Mutating a minibinder against an Escherichia fimbrial protein

The target is a fimbrial protein from Escherichia, possibly a single domain of it.

Target sequence: MYGTISRDTPVDYSQPMANVYVRGDITAPQTCEINSLQPINFDFSTIPAADFSSVAGSAISARKITKTVTIKCENLGILNTDDITTSFYATEPSTDNSMVKTSNPNVGVKIYDKNNREISVNGGELPTDMGPSTVYGEKAGHVTFSAAPASLTGARPVPGTFTATATITIEIVR

Starting binder sequence: MDEKEQLKKLLPEIPFNMESGYVEIKFEDGETKRFYVEPQGNLAKIYDEDGRLILEMQKVIIKAKIEED

Here is the predicted structure of the unmutated complex.
Amino acid sequence: MYGTISRDTPVDYSQPMANVYVRGDITAPQTCEINSLQPINFDFSTIPAADFSSVAGSAISARKITKTVTIKCENLGILNTDDITTSFYATEPSTDNSMVKTSNPNVGVKIYDKNNREISVNGGELPTDMGPSTVYGEKAGHVTFSAAPASLTGARPVPGTFTATATITIEIVR
Amino acid sequence: MDEKEQLKKLLPEIPFNMESGYVEIKFEDGETKRFYVEPQGNLAKIYDEDGRLILEMQKVIIKAKIEED
Repeated sequence: MYGTISRDTPVDYSQPMANVYVRGDITAPQTCEINSLQPINFDFSTIPAADFSSVAGSAISARKITKTVTIKCENLGILNTDDITTSFYATEPSTDNSMVKTSNPNVGVKIYDKNNREISVNGGELPTDMGPSTVYGEKAGHVTFSAAPASLTGARPVPGTFTATATITIEIVR
Repeated sequence: MDEKEQLKKLLPEIPFNMESGYVEIKFEDGETKRFYVEPQGNLAKIYDEDGRLILEMQKVIIKAKIEED
């Protein structure tokens, strides 16, 4: 049985006592900024259809783009050196999780870690480089990963634009 | 599967445009827990019941144009 998500009924904040409780917490909230609060964009510009191989799963290595994404956290408390991990989740992974599916049915995208190793696009881990925490609970670092367009099916892709989406998820390990 | 792995698989299904609020998640062992989800544009933050940040998500966008040869 898989887990499920349900929404609970909101707490009624019309009561004065509940509002007072919320206002009594002076602790600054824990927060992280990933990529300076901006989405991470991989724009491969224009690709000739002939660059896609007839071999399903084959990436166009010459068009690989590498990004280094900053992670800056505040108010995390006392931390050790292994306190943040990063994973990659495609909105639509291919059946074997090797590629991100795109709006073009014959085009996928392969994801590589900083060591140029292919990762699963359904929860694959991206090695994360974090610096030490400050005395004020600040912690900063980055994650480096790459994307390359690939043949999803081996069939020649129809000309036109394609898009895809994914998520970078960080976990704060305590 | 432990709860954090279950969360990581369930949370990408949460739309980034949802309102902030508590969600109740039923895990594989039948246990339910409440989490506070705070979407923030292309970023979403998930807090446990103690107010600790446990997970955070940022959007990746991929695009290109394929041209005829």

All structures and effects on binding here are computed predictions, not measurements.

Trial 1 changes binder Lys9 to Arg and Glu56 to Leu. Under these mutations, predicted affinity rises. In the helix, Arg9 grazes target Tyr89 and Asn122, where lysine had no steady partner. On the binder's long fourth strand, Leu56 gives up a hydrogen bond to the backbone of target Cys32 but still rests against Cys32 and Ile170, a nonpolar patch that plausibly suits leucine better than a charge. Both mutations carry forward into the incumbent, the best design so far.

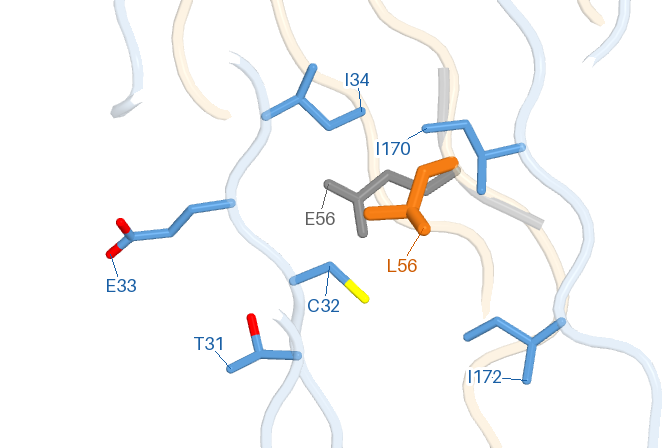
Binder Glu56 to Leu near target Cys32, Ile34 and Ile170, with the old side chain gray, the new one orange and target residues blue. Here and below, any dashes link polar atoms that lie close in one sampled model; only those that persist from model to model count as bonds in the text.

Trial 2, Gln58 to Glu with Ala64 to Ser, amounts to a neutral change in the prediction. On the long strand, Glu58 keeps glutamine's contacts with target Ile34 and Ile40. Ser64 exchanges contact with target Ile47 for a hydrogen bond to the Ser45 backbone, perhaps an even trade. Neither is kept.

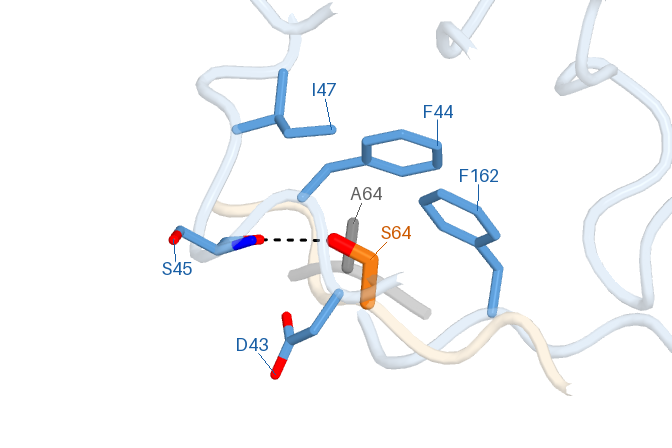
Binder Ala64 to Ser near target Phe44, Ser45, Ile47 and Phe162.

In trial 3, the sequence containing Lys4 to Met, Arg52 to Gln, Gln58 to Glu and Lys65 to Thr is predicted to bind more tightly. Met4 loses a salt bridge to target Glu171 but still touches it. Loop residue Gln52 hydrogen-bonds to target Gln30 and Arg174, and may relieve repulsion between two arginines. Thr65 adds a hydrogen bond to target Thr161, while position 58 keeps its contacts. No single mutation can be credited, and all four enter the incumbent.

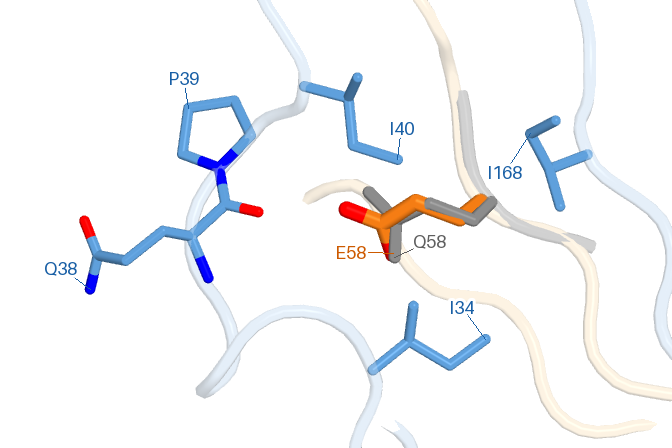
Binder Gln58 to Glu near target Ile34, Ile40 and Ile168.

Trial 4 changes Glu68 to Asp and Asp69 to Leu at the binder's tail, and the modelled interface is about as good as the incumbent's. Leu69 touches target Pro48 but forfeits hydrogen bonds to Ala49 and Ala50 and a salt bridge to Arg156. Binder Asp68 takes over that bridge, which may compensate. The incumbent stays.

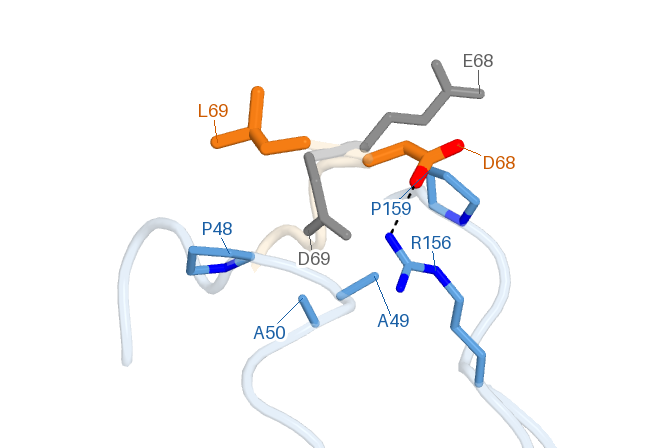
Binder Glu68 to Asp and Asp69 to Leu near target Pro48, Arg156 and Pro159.

Compared with the incumbent, the trial 5 binder carrying Lys8 to Glu and Glu58 to Arg shows a large loss of predicted affinity. Helix residue Lys8 forms a salt bridge with target Glu171, whereas Glu8 sets two negative charges side by side. Arg58 gains hydrogen bonds to the backbone of target Ser36 and Gln38, but brings a long, charged side chain against three isoleucines. Either reversal could be costly, and both are dropped.

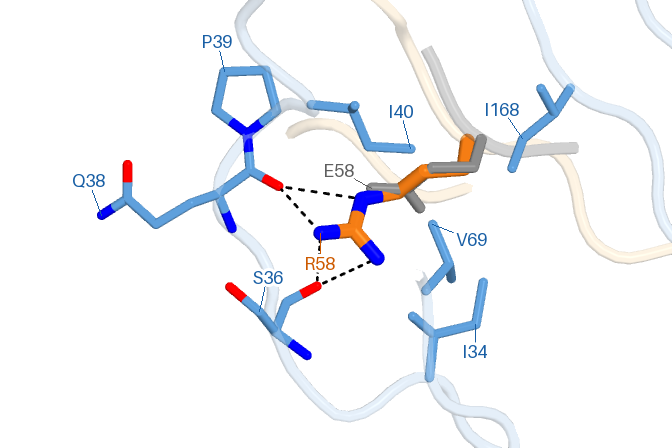
Binder Glu58 to Arg near target Ile34, Ser36, Gln38 and Ile168.

Trial 6 tests Met4 to Leu, Glu58 to Gln, Lys63 to Asn and Thr65 to Lys. If these are made, binding is expected to suffer. Positions 4 and 58 keep their partners. Asn63 loses contact with target Asp43, whose charge complements lysine, and Lys65 touches target Thr161 without threonine's hydrogen bond. These polar losses may explain the decline, and the incumbent stands.

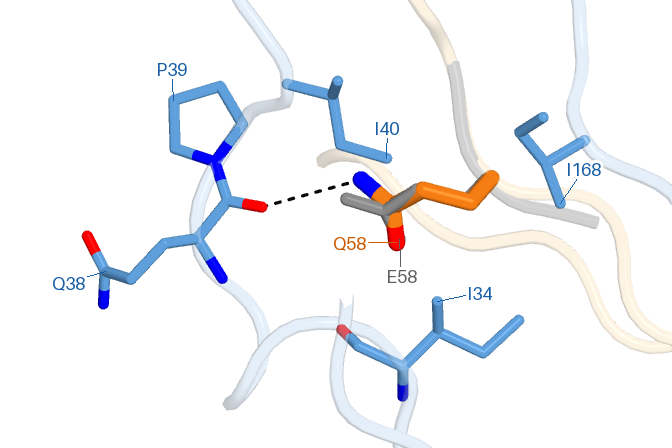
Binder Glu58 to Gln near target Ile34, Ile40 and Ile168.

Under trial 7's Lys8 to Phe, Ile61 to Gln, Ile62 to Met and Thr65 to His, predicted affinity falls. Phe8 still lies against target Tyr89 and Thr169 but cannot form the salt bridge to Glu171. Met62 trades target Phe44 for Thr165, possibly a poorer hydrophobic fit. Gln61 and His65 preserve the existing hydrogen bonds, making them less obvious suspects. None is kept.

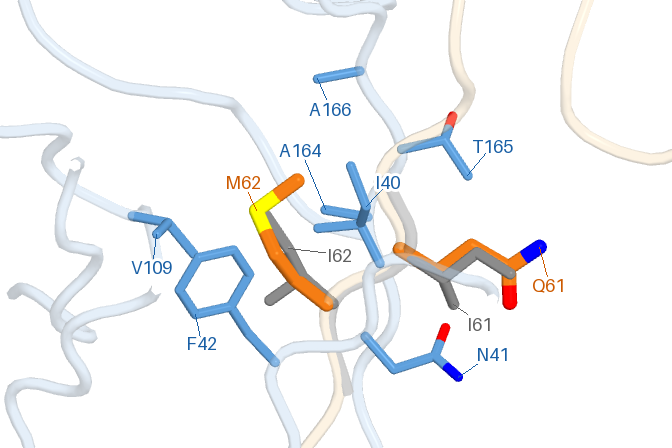
Binder Ile61 to Gln and Ile62 to Met near target Phe42, Val109 and Ala164.

Trial 8, Leu56 to Phe with Lys63 to His, is a predicted setback. Leu56 fits against target Cys32, Ile34 and Ile170, while the ring leaves both isoleucines for Thr31 and Ile172, suggesting that it is too bulky for the same site. His63 adds a hydrogen bond to target Asp43, but the pair is set aside.

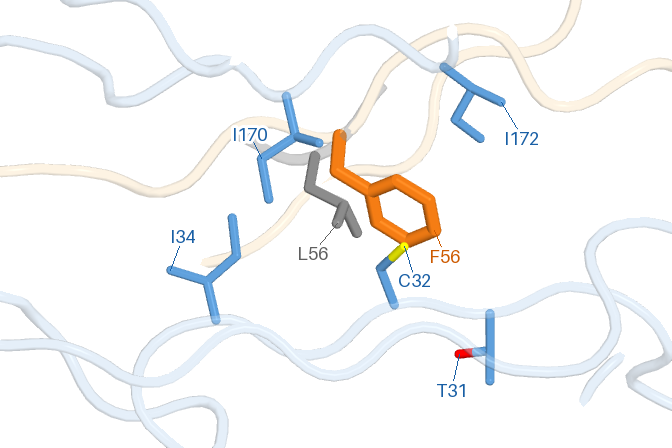
Binder Leu56 to Phe near target Thr31, Cys32, Ile34, Ile170 and Ile172.

In trial 9, the sequence containing Gln52 to Arg and Leu56 to Ile is predicted to bind more loosely. Arg52 loses the hydrogen bonds to target Gln30 and Arg174 and returns a positive charge beside the latter. The Ile56 side chain reaches only target Cys32, hinting that shape matters here as well as hydrophobicity. The incumbent stays.

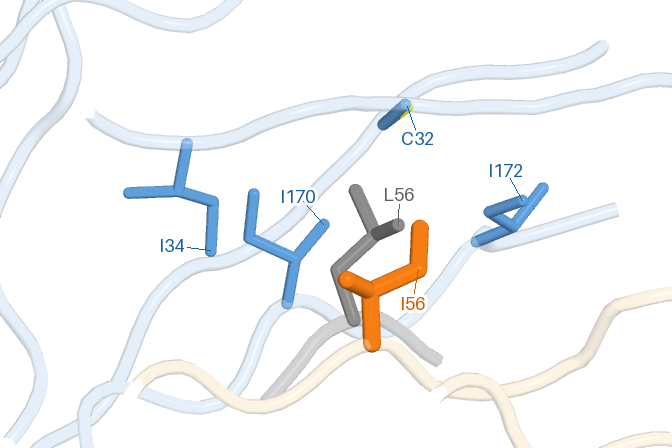
Binder Leu56 to Ile near target Cys32, Ile34 and Ile170.

Trial 10 combines Glu5 to Ile, Ile54 to His, Ile62 to Tyr and Ala64 to Leu, and the modelled interface is far worse than the incumbent's. Ile5 loses a hydrogen bond to target Tyr89, while His54 keeps its backbone pairing. Tyr62 additionally reaches target Phe88, Ile111 and Ala147, and Leu64 reaches target Val107. The extra contacts do not explain the drop, though overfilled pockets or a buried hydroxyl might. All four are discarded.

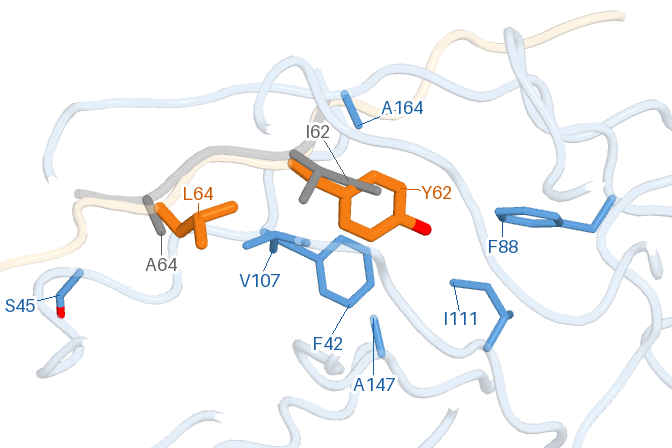
Binder Ile62 to Tyr and Ala64 to Leu near target Phe42, Phe88, Val107 and Ile111.

Relative to the incumbent, the trial 11 binder carrying Pro12 to Thr and Gln52 to Glu shows essentially unchanged predicted affinity. Helix position 12 shifts from target Thr167 to Tyr89. Glu52 replaces glutamine's hydrogen bonds with a salt bridge to target Arg174, apparently a comparable way to engage that arginine. Neither is adopted.

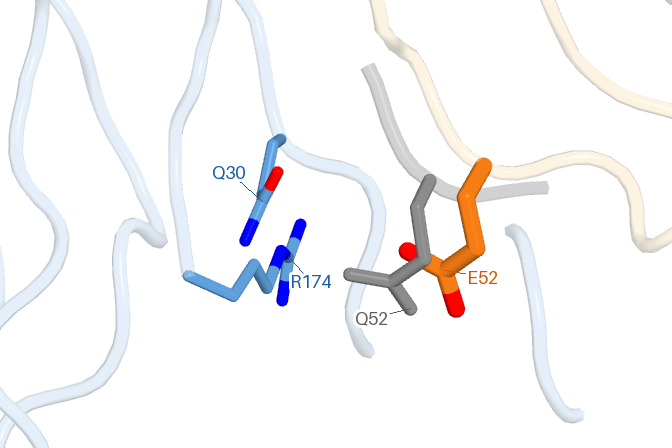
Binder Gln52 to Glu near target Gln30 and Arg174.

Trial 12 tests Lys8 to Arg, Leu56 to Asp, Val60 to Phe and Ile66 to Leu. With these made, binding is expected to be severely compromised. Arg8 keeps the bridge to target Glu171 but leaves Tyr89 and Thr169. Asp56 puts a charge back in a nonpolar patch and stops packing against target Ile34 and Ile170. Phe60 extends to target Phe88 and Phe145, possibly crowding them, and Leu66 loses target Ala49. The damage cannot be apportioned, and none is kept.

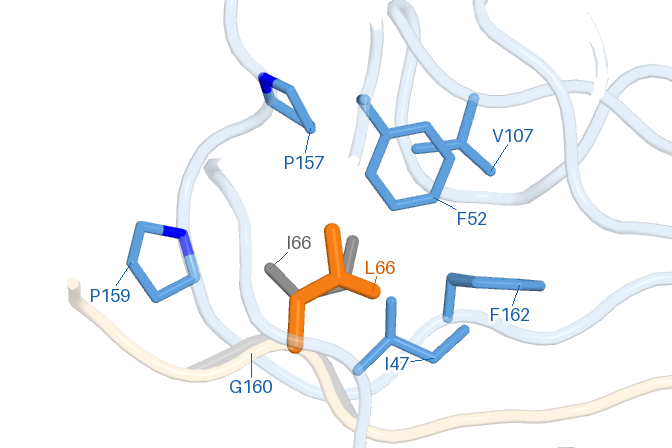
Binder Ile66 to Leu near target Phe52, Pro157, Pro159 and Phe162.

Under trial 13's Lys8 to Val and Leu55 to Lys, predicted affinity drops sharply. The short Val8 retains only target Tyr89, losing Thr169 and the Glu171 salt bridge. Strand position 55 shifts from target Glu171 to Thr169, so the new lysine supplies no replacement bridge. Binder Arg9 also loses contacts, suggesting a less well seated helix. The incumbent stands.

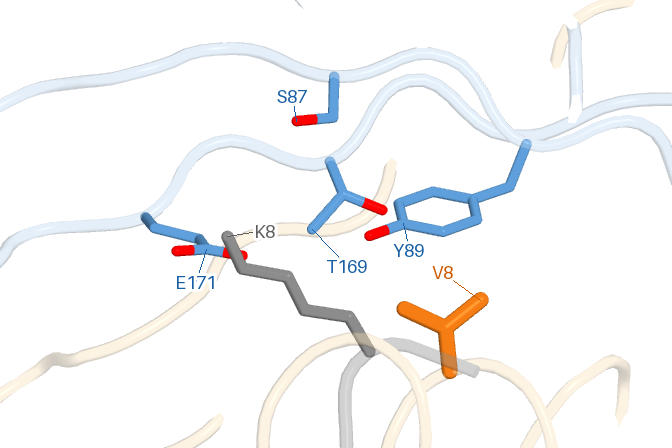
Binder Lys8 to Val near target Tyr89, Thr169 and Glu171.

Trial 14, with Pro12 to Ser, Ile25 to Val, Asn42 to Tyr and Glu58 to Ile, computes as roughly neutral. Ser12 touches target Tyr89 and hydrogen-bonds to Thr167, position 25 still has no steady partner, and loop position 42 stays against target Pro39. Ile58 adds side-chain contact with target Ile168, yet the extra hydrophobic surface brings no evident benefit in this combination. None carries forward.

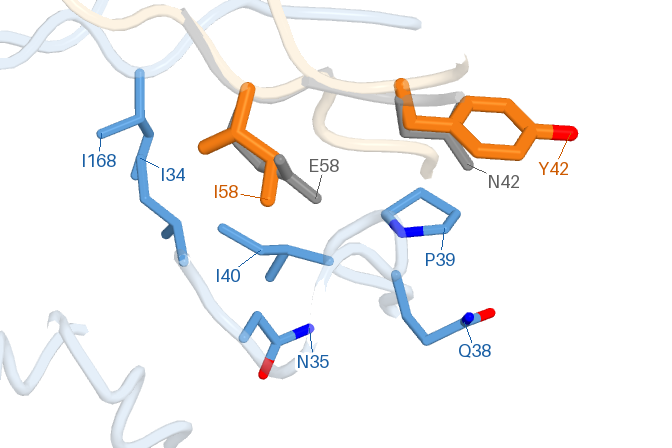
Binder Glu58 to Ile and Asn42 to Tyr near target Ile34, Pro39, Ile40 and Ile168.

In trial 15, the sequence containing Met4 to Val, Leu43 to Glu, Leu53 to Pro and Glu68 to Leu is predicted to bind far more loosely. Pro53 loses backbone hydrogen bonds to target Gln30 and Arg174 and contact with Thr31 and Ile172, and binder Gln52 loses its hydrogen bonds too. Proline, rigid and lacking an amide hydrogen, probably distorts this loop. On the third strand, Glu43 leaves target Ile34 for Leu37, while positions 4 and 68 keep their partners. The set is dropped.

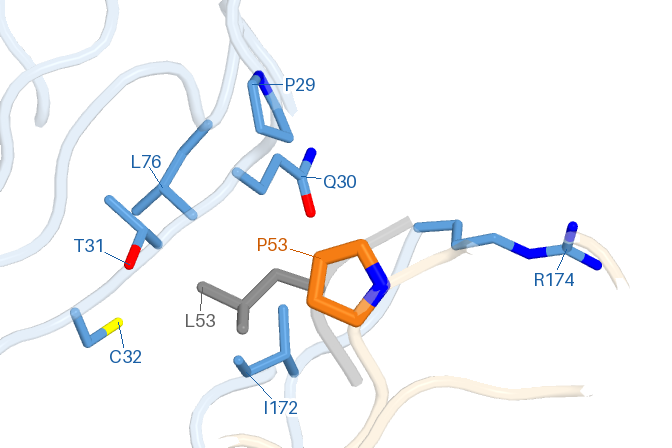
Binder Leu53 to Pro near target Gln30, Thr31, Ile172 and Arg174.

Trial 16 changes Ile66 to Glu and Glu68 to Pro, and the modelled interface is worse than the incumbent's. Glu66 gains a hydrogen bond to target Asn104 but loses Ala49 and Pro159, and its charge probably sits poorly against Phe52 and Phe162. Binder Pro68 touches target Pro159 as glutamate does. Neither is kept.

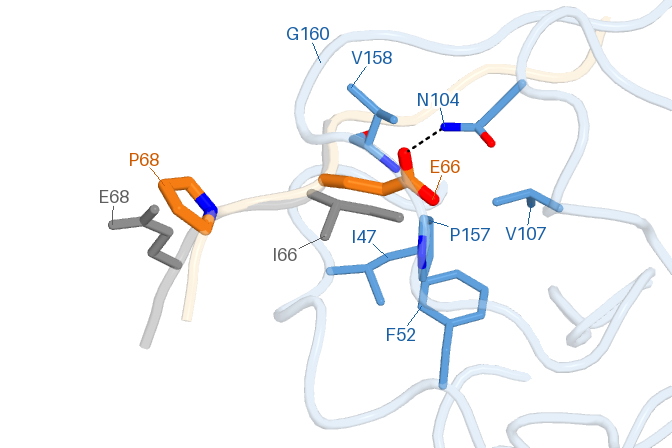
Binder Ile66 to Glu and Glu68 to Pro near target Phe52, Asn104 and Pro157.

Against the incumbent, the trial 17 binder carrying Arg9 to Tyr and Val60 to Asp shows a loss of predicted affinity. Tyr9 keeps most of arginine's contacts, missing only the hydrogen bond to the side chain of target Asn122. Asp60 no longer packs against target Phe42 and Ala166, and burying its carboxylate beside Ile40 and Ile168 is likely costly. The incumbent stays.

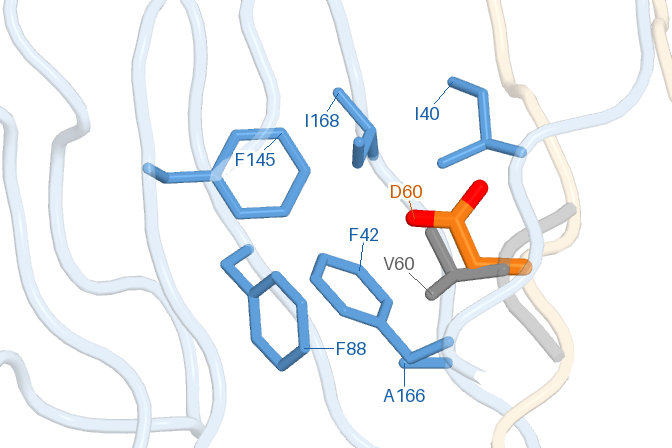
Binder Val60 to Asp near target Ile40, Phe42, Ala166 and Ile168.

Trial 18 tests Lys8 to Asn and Thr65 to Asn. If both are made, binding is expected to weaken. Asn8 touches only target Tyr89, giving up Thr169 and the Glu171 bridge. Asn65 maintains its backbone pairing but loses the hydrogen bond to target Thr161. Either loss could contribute, and neither mutation is adopted.

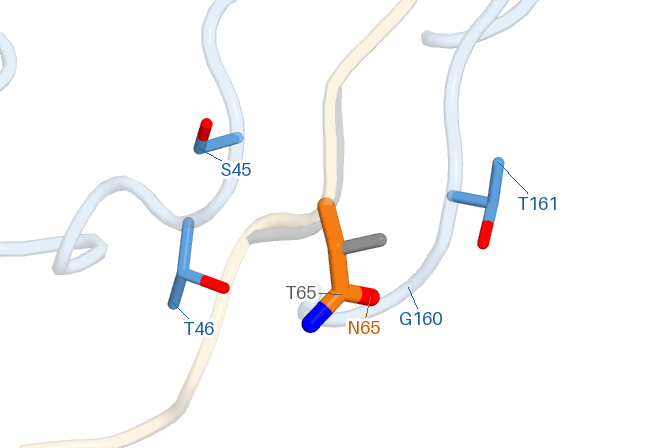
Binder Thr65 to Asn near target Ser45 and Thr161.

The best design overall comes from trial 3 and is predicted to bind far better than the start. It carries Lys4 to Met, Lys9 to Arg, Arg52 to Gln, Glu56 to Leu, Gln58 to Glu and Lys65 to Thr.

Final binder sequence: MDEMEQLKRLLPEIPFNMESGYVEIKFEDGETKRFYVEPQGNLAKIYDEDGQLILLMEKVIIKATIEED

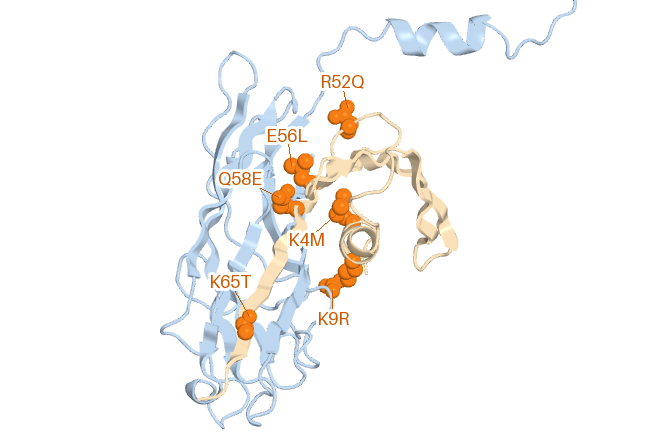
The final complex, with the target pale blue, the binder pale orange and side chains that differ from the start as orange spheres.

The predictions favor a binder that lays a long strand, residues 54 to 67, into the target, pairing its backbone with target stretches Gly160 to Ile172 and Ile40 to Ala49. The strand's pocket-facing side chains do well when nonpolar and modest in size: Leu56, Val60, Ile62, Ala64 and Ile66. Serine appears tolerable at 64, and position 58 seems to accept glutamine, glutamate or isoleucine.

Around that core, they favor binder Gln52 or Glu52 beside target Arg174, binder Thr65 beside target Thr161, and binder Lys8 lying across target Tyr89 and Thr169 to reach Glu171. Every design that replaces Lys8 fares worse. Other things to avoid are charges at binder positions 56, 60 and 66, aromatic rings at 56, 60 and 62, arginine at 52 or 58, and proline at 53. Because every trial combines mutations, each of these preferences remains an inference.